The binder, a 66-residue minibinder, covers a mostly helical surface of a BLUF domain-containing protein from Persicobacter. Leucines and methionines make up much of this surface, with charged and polar side chains around them.

Target sequence: MVSLIYTSRSISPFDGTGLIELCNLSSIANQKRQISGYLYYNDGLFLQYIEGEEDDVMSLFESIKADERHEILSTVFQERLLKRRFPVWDMRWLKSEDLGDTDLEMLLIKQMKMLRLYQGKNTKMAEMAWSLMDSISAMQLK

Starting design: MDDDLDDEDYIILEIIVILMKILVKERRSGKPISKKDREMLFKVAKKSNDPELIEIFIRLINRRRR

At the start, the binder's first helix lies along the target from Met114 to Met139, while its third helix faces the target's Asp103, Met106 and Lys110. Throughout, residues numbered 98 or higher are the target's and lower ones are the binder's. All structures and effects on binding come from computation, with none measured in an experiment.

## Mutant 1: Ile12Met, Glu14Arg, Leu23Ile

All three mutations lie in the first helix, where Ile12 touches the target's Met114, Leu23 meets Asp103 and Leu104, and Glu14 has no lasting partner. Predicted affinity is essentially unchanged, and the starting design stays. Met12 keeps Met114, Arg14 reaches Met128 and Ile23 retains only Leu104, so small gains and losses may cancel.

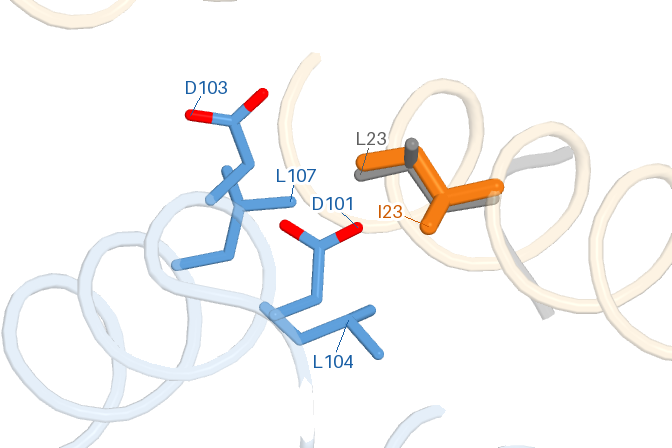
Leu23Ile beside Asp101, Asp103, Leu104 and Leu107, with the old side chain gray, the new one orange and target residues blue. The close-ups each come from a single predicted structure, whose polar contacts are dashed; the text follows the consensus of the predictions, so the two can differ.

## Mutant 2: Leu13Ala

Leu13, in the first helix, rests against the target's Met114 and Met128. Shortening it to alanine is predicted to boost binding, making this the best design so far. Ala13 keeps both methionines and adds Met125, while the binder's Leu5 gains Tyr118 and Tyr10 gains Met125 but loses its hydrogen bond to Asn122. The small side chain probably lets the helix settle closer.

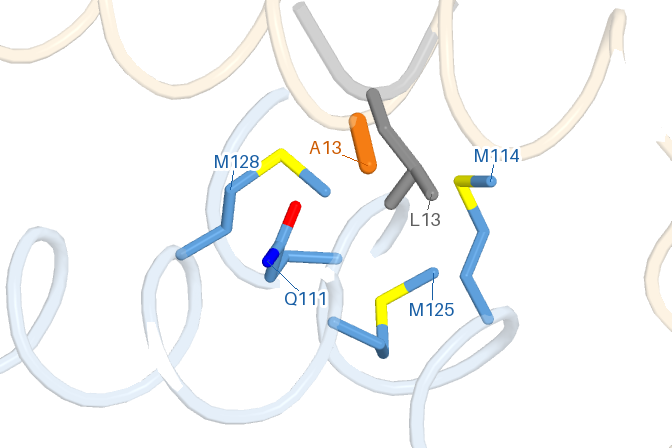
Leu13Ala among the target's Gln111, Met114, Met125 and Met128.

## Mutant 3: Tyr10Val, Val24His

Toward opposite ends of the first helix, Tyr10 lies against Asn122, Lys124 and Met125, and Val24 against Ser135, Ala138 and Met139. Predicted affinity falls, so neither mutation is kept. Val10 no longer reaches Asn122, and the more polar His24 touches only Met139. Either loss of packing could be responsible.

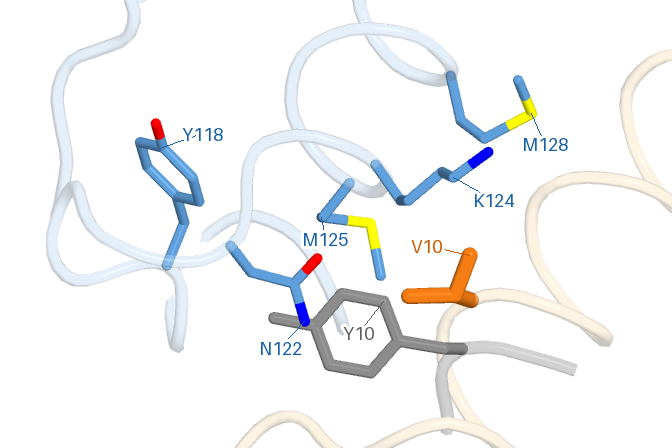
Tyr10Val with the target's Tyr118, Asn122, Lys124, Met125 and Met128.

## Mutant 4: Asp2Asn, Met20Phe

Asp2, in the opening loop, grazes Gln119, while Met20 points from the first helix toward Leu104, Leu107, Leu108 and Luc132. Predicted affinity rises, and both mutations enter the best design so far. Phe20 gives up Leu108 but adds Ser135, Ile136 and Met139, and Asn2 has no lasting contact. A broad ring filling this hydrophobic patch is the likelier cause, though it is not tested alone.

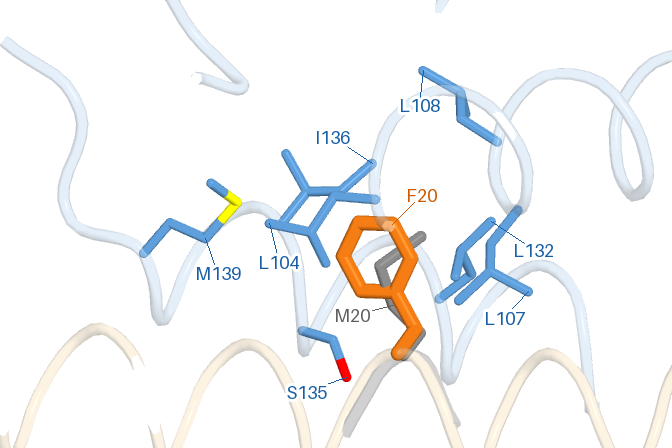
Met20Phe among the target's Leu104, Leu107, Leu108, Leu132, Ser135, Ile136 and Met139.

## Mutant 5: Leu23Lys, Val24Tyr, Arg28Phe

Late in the first helix, Leu23 touches Asp103 and Leu104, Val24 touches Ala138 and Met139, and Arg28 hydrogen-bonds to Gln140 and the Ala138 backbone. The set is predicted to diminish binding and is dropped. Lys23 forms salt bridges with Asp101 and Asp103, and Tyr24 bonds to the Ala138 backbone. However, Phe28, now against Lys142, cannot make arginine's hydrogen bonds, and the binder's Arg27 loses its own to the target backbone. These losses may outweigh the gains.

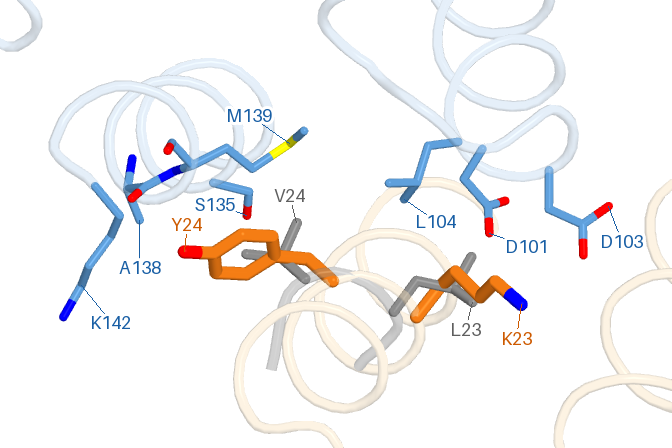
Val24Tyr and Leu23Lys near the target's Asp101, Asp103, Leu104, Ser135, Ala138, Met139 and Lys142.

## Mutant 6: Ile12Ala, Ile16Ala, Arg27Lys

Along the first helix, Ile12 meets Met114, Ile16 nestles among Leu107, Lys110 and Gln111, and Arg27 touches Met139 and hydrogen-bonds to the backbone of Asp98 and Leu99. Predicted affinity falls, leaving mutant 4 in place. Ala12 loses its partner, Ala16 only brushes Leu107 and Gln111, and Lys27 lacks the backbone bonds. Each position gives something up, so the cost cannot be assigned to one.

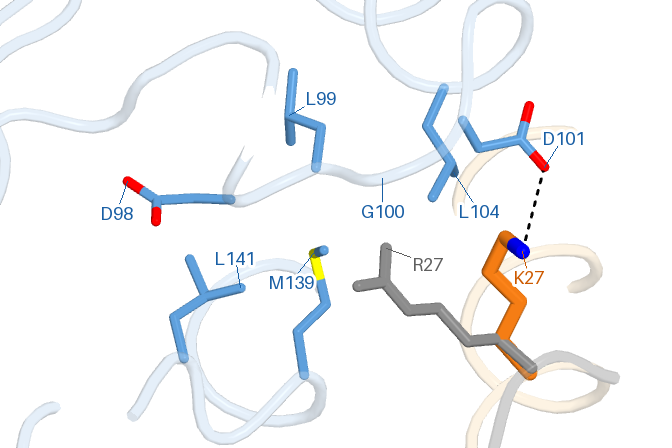
Arg27Lys near the target's Asp98, Leu99, Gly100, Asp101, Leu104, Met139 and Leu141.

## Mutant 7: Ile16Leu

Ile16, against Leu107, Lys110 and Gln111, becomes its isomer leucine. The swap is predicted to diminish binding and is not kept. Leu16 loses Leu107, and the binder's Ala13 parts from Met125 and Met128. Since the size is the same, isoleucine's branching close to the backbone seems to fit this spot better.

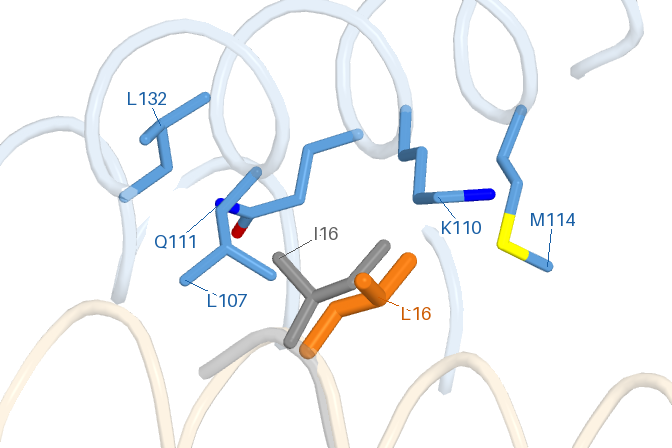
Ile16Leu beside the target's Leu107, Lys110, Gln111, Met114 and Leu132.

## Mutant 8: Ala13Ile, Asp50Tyr, Arg59Lys

Ala13 sits among Met114, Met125 and Met128. Asp50, in the loop before the third helix, forms a salt bridge with Lys110, and Arg59, within that helix, forms one with Asp103. Predicted affinity falls sharply, and the mutant is set aside. Lys59 keeps its bridge, but Tyr50 has no lasting contact, and Ile13 trades Met125 for Lys124. Renewed bulk at position 13 and the lost charge pair plausibly both contribute.

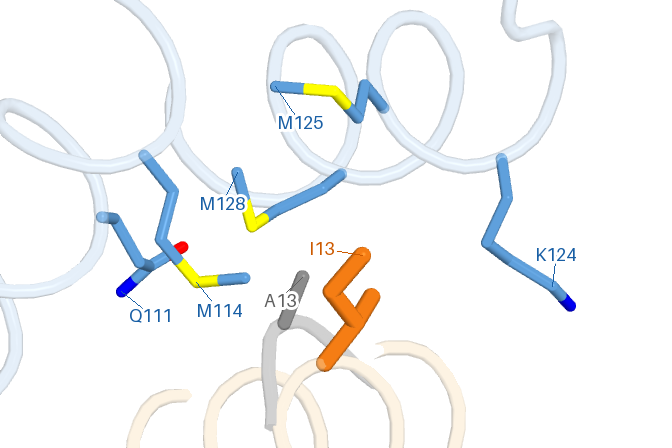
Ala13Ile with the target's Gln111, Met114, Lys124, Met125 and Met128.

## Mutant 9: Leu5Tyr, Leu23Ile, Glu52Asp

Leu5, in the opening loop, lies against Met114, Leu117, Tyr118 and Met125. Leu23 touches Asp103 and Leu104, and Glu52, in the third helix, touches Met106 and pairs with Lys110. Together the mutations are predicted to boost binding, giving a new best design so far. Tyr5 keeps leucine's neighbors and adds hydrogen bonds to the backbone of Met114 and Tyr118, which may anchor the loop. Ile23 holds Leu104, Asp52 keeps the Lys110 bridge, and Arg27 gains one with Asp101, so the credit may be shared.

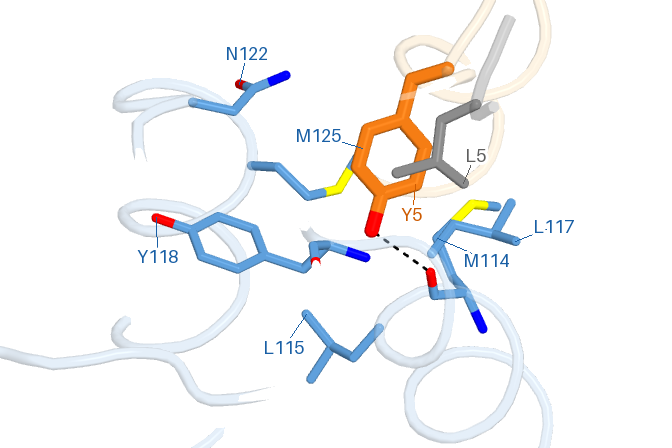
Leu5Tyr among the target's Met114, Leu115, Leu117, Tyr118, Asn122 and Met125.

## Mutant 10: Ile16Ala, Val44Leu

Ile16 contacts Leu107, Lys110 and Gln111, whereas Val44, in the second helix, has no regular contact with the target. The pair is predicted to diminish binding greatly and is discarded. Ala16 only skims those neighbors, and Tyr5 loses its backbone hydrogen bonds. A gap at position 16 probably matters. Leu44 also stays off the target, so any effect it has is likely indirect.

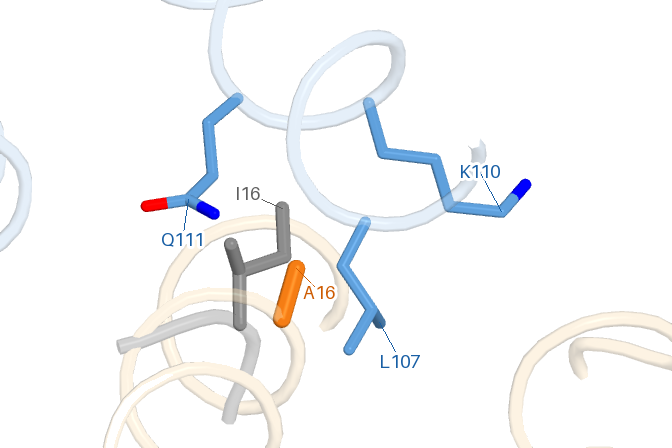
Ile16Ala facing the target's Leu107, Lys110 and Gln111.

## Mutant 11: Asp3Tyr, Asp9Gln, Val17Asn

Asp3, in the opening loop, hydrogen-bonds to Asn122. In the first helix, Asp9 touches Met114 and Val17 touches Met128 and Ser131. Predicted affinity holds about level, and mutant 9 stays. Tyr3 moves to Leu117 and Gln119, Gln9 makes only glancing contacts, and Asn17 hydrogen-bonds to Ser131 and the backbone of Met128 and Leu132. The new interactions seem merely to replace the old.

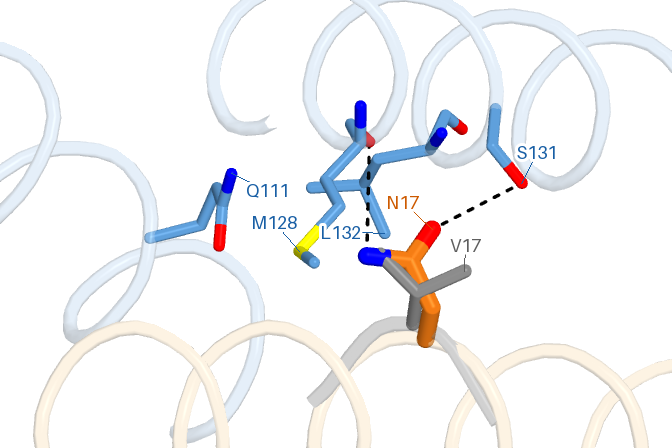
Val17Asn beside the target's Gln111, Met128, Ser131 and Leu132.

## Mutant 12: Asp3Tyr, Ile16Ala

These mutations replace the aspartate bonded to Asn122 and the isoleucine against Leu107, Lys110 and Gln111. Predicted affinity falls, so neither is carried forward. Tyr3 finds no stable partner here, Ala16 loses Lys110, and Tyr5 again loses its backbone bonds. As Asp3Tyr also appears in the neutral mutant 11, Ile16Ala is the stronger suspect.

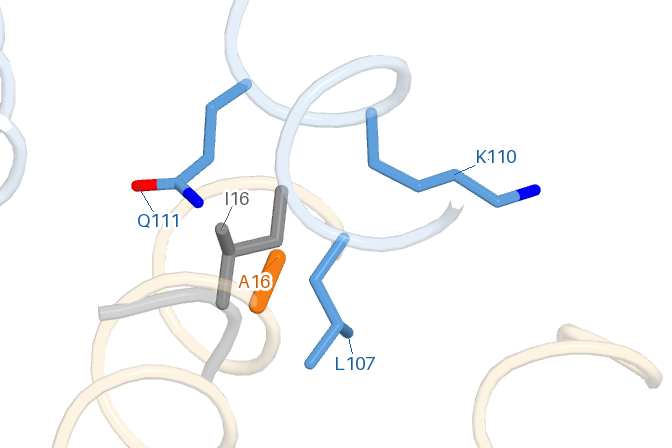
Ile16Ala with the target's Leu107, Lys110 and Gln111.

## Mutant 13: Tyr5Phe, Leu53Ala

Tyr5 hydrogen-bonds to the backbone of Met114 and Tyr118, and Leu53, in the third helix, leans on Lys110. This combination is predicted to diminish binding and is left behind. Phe5 keeps the ring's packing but, lacking a hydroxyl, loses the hydrogen bonds, while Ala53 falls short of the target. This fits a role for the hydroxyl, although the missing leucine could also explain it.

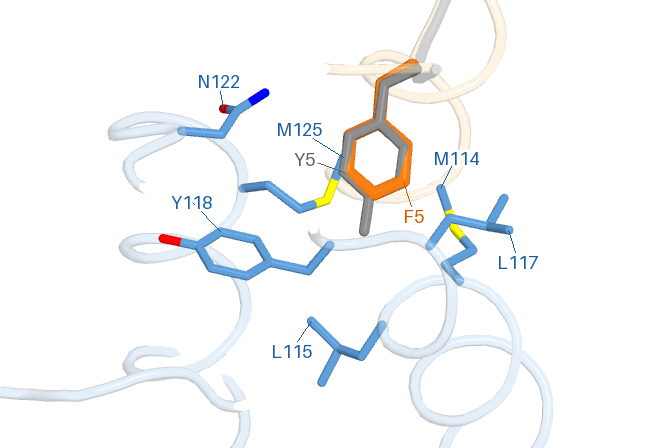
Tyr5Phe among the target's Met114, Leu115, Leu117, Tyr118, Asn122 and Met125.

## Mutant 14: Val17Asn, Lys21Arg

Val17 rests on Met128 and Ser131, and Lys21, one helical turn along, grazes Ser135. Little changes in predicted affinity, and the best design so far stands. Asn17 repeats its hydrogen bonds from mutant 11. Arg21 is as marginal to the interface as lysine, which probably explains why the swap is tolerated.

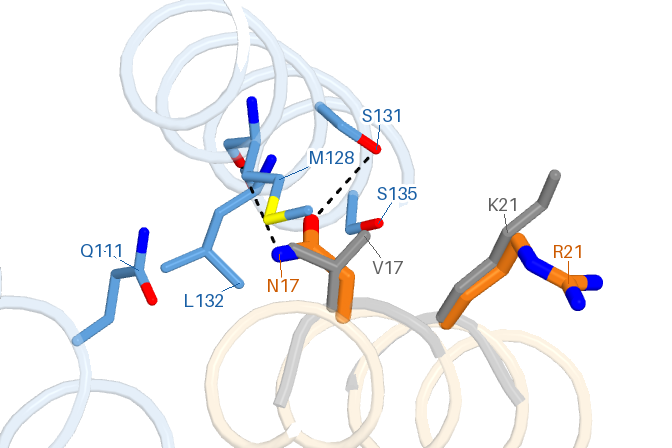
Val17Asn and Lys21Arg near the target's Gln111, Met128, Ser131, Leu132 and Ser135.

## Mutant 15: Val17Asn

Val17, against Met128 and Ser131, now changes alone. Predicted affinity stays about the same, so valine remains. Asn17 again bonds to Ser131 and the backbone of Met128 and Leu132. The cost of stripping water from an amide, together with the lost nonpolar contact, may offset those bonds.

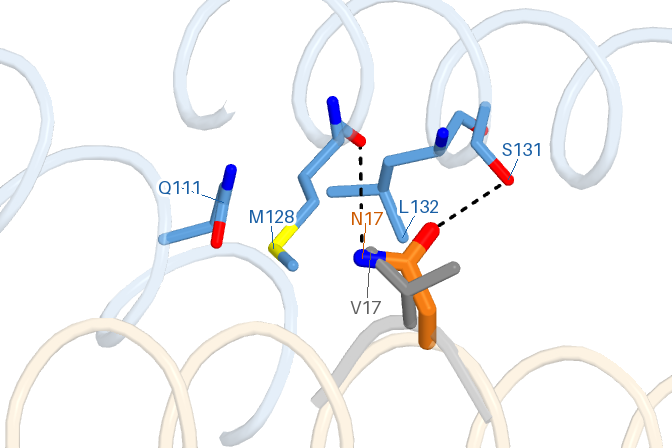
Val17Asn with the target's Gln111, Met128, Ser131 and Leu132.

## Mutant 16: Asp3Glu, Arg28Tyr, Leu53Glu

Asp3 hydrogen-bonds to Asn122, Arg28 does so to Gln140, and Leu53 lies along Lys110. Predicted affinity falls steeply, and none of the mutations is retained. Glu3 loses its partner, and Tyr28 touches Met139 and Gln140 without a hydrogen bond. Glu53 pairs with Lys110, but the binder's Asp52 loses that same bridge. Crowding another acid beside Asp50 and Asp52 may add to the cost of the lost hydrogen bonds.

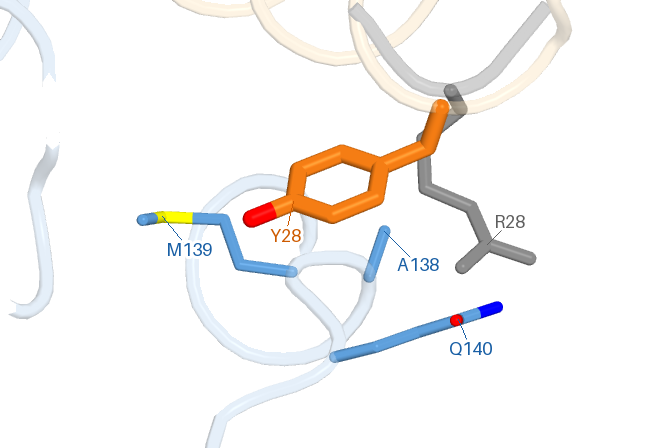
Arg28Tyr beside the target's Ala138, Met139 and Gln140.

## Mutant 17: Tyr10Met

Tyr10 lies against Asn122, Lys124 and Met125 and hydrogen-bonds to Asn122. With methionine, predicted affinity hardly moves, and tyrosine is kept. Met10 reaches the same residues without the hydrogen bond, while the binder's Asp3 gains contact with Lys121 and Asn122. Reach appears to matter more here than the ring or hydroxyl.

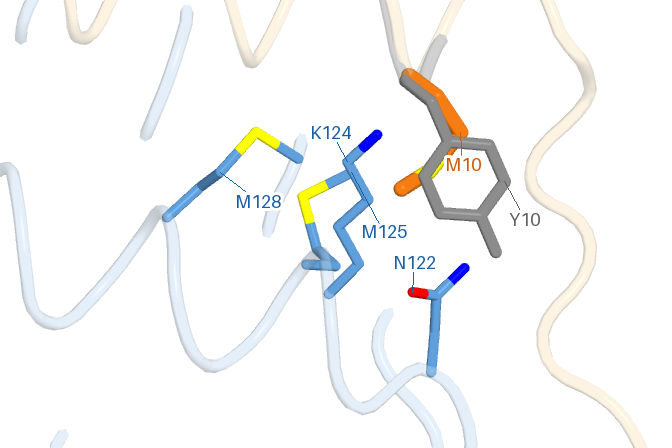
Tyr10Met near the target's Asn122, Lys124, Met125 and Met128.

## Mutant 18: Ile16Ala

Ile16, among Leu107, Lys110 and Gln111, is shortened with no accompanying mutation. This is predicted to diminish binding, and isoleucine stays. Ala16 retains only Gln111. Like leucine in mutant 7, it loses Leu107, suggesting that this hydrophobic contact is an important part of what isoleucine provides.

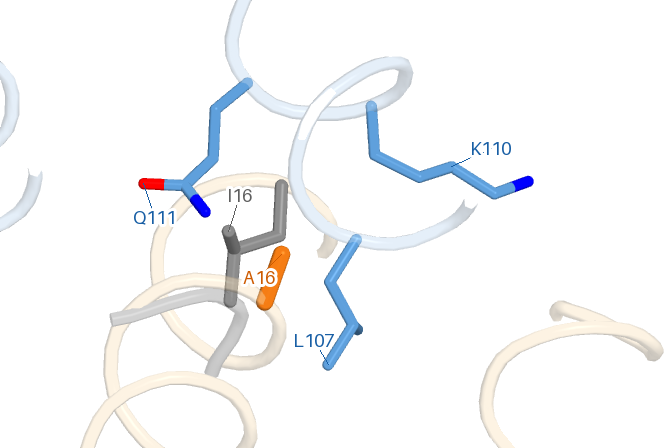
Ile16Ala opposite the target's Leu107, Lys110 and Gln111.

## What the predictions favor

The best design overall is mutant 9, which carries Asp2Asn, Leu5Tyr, Leu13Ala, Met20Phe, Leu23Ile and Glu52Asp. Its predicted affinity is far above that of the starting design, and its interface is modelled with confidence.

Final design: MNDDYDDEDYIIAEIIVILFKIIVKERRSGKPISKKDREMLFKVAKKSNDPDLIEIFIRLINRRRR

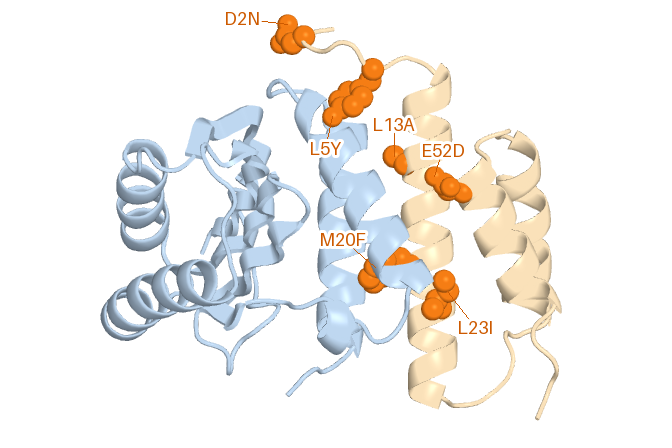
The whole final complex, with the target pale blue, the binder pale orange and side chains that differ from the start as orange spheres.

The predictions favor a first helix whose side chains match the space available. The clearest evidence supports small alanine at binder position 13, among the target's methionines, and isoleucine at 16, against Leu107. Mutations made in groups also point to phenylalanine at 20 for the patch around Leu104, Leu132 and Ile136, and tyrosine at 5 for packing and hydrogen bonding to the target backbone. Position 10 accepts tyrosine or methionine, and 17 accepts valine or asparagine.

At the edges, the favored design pairs Asp50 and Asp52 with the target's Lys110, Arg27 with Asp101, Arg59 with Asp103, and Arg28 with Gln140. The models argue against bulk at 13 and against alanine or leucine at 16. Less certainly, they disfavor larger residues at 24, aromatics at 28, and removing Asp50 or Leu53. An added hydrogen bond or salt bridge does not by itself raise predicted affinity, especially when it displaces an existing contact.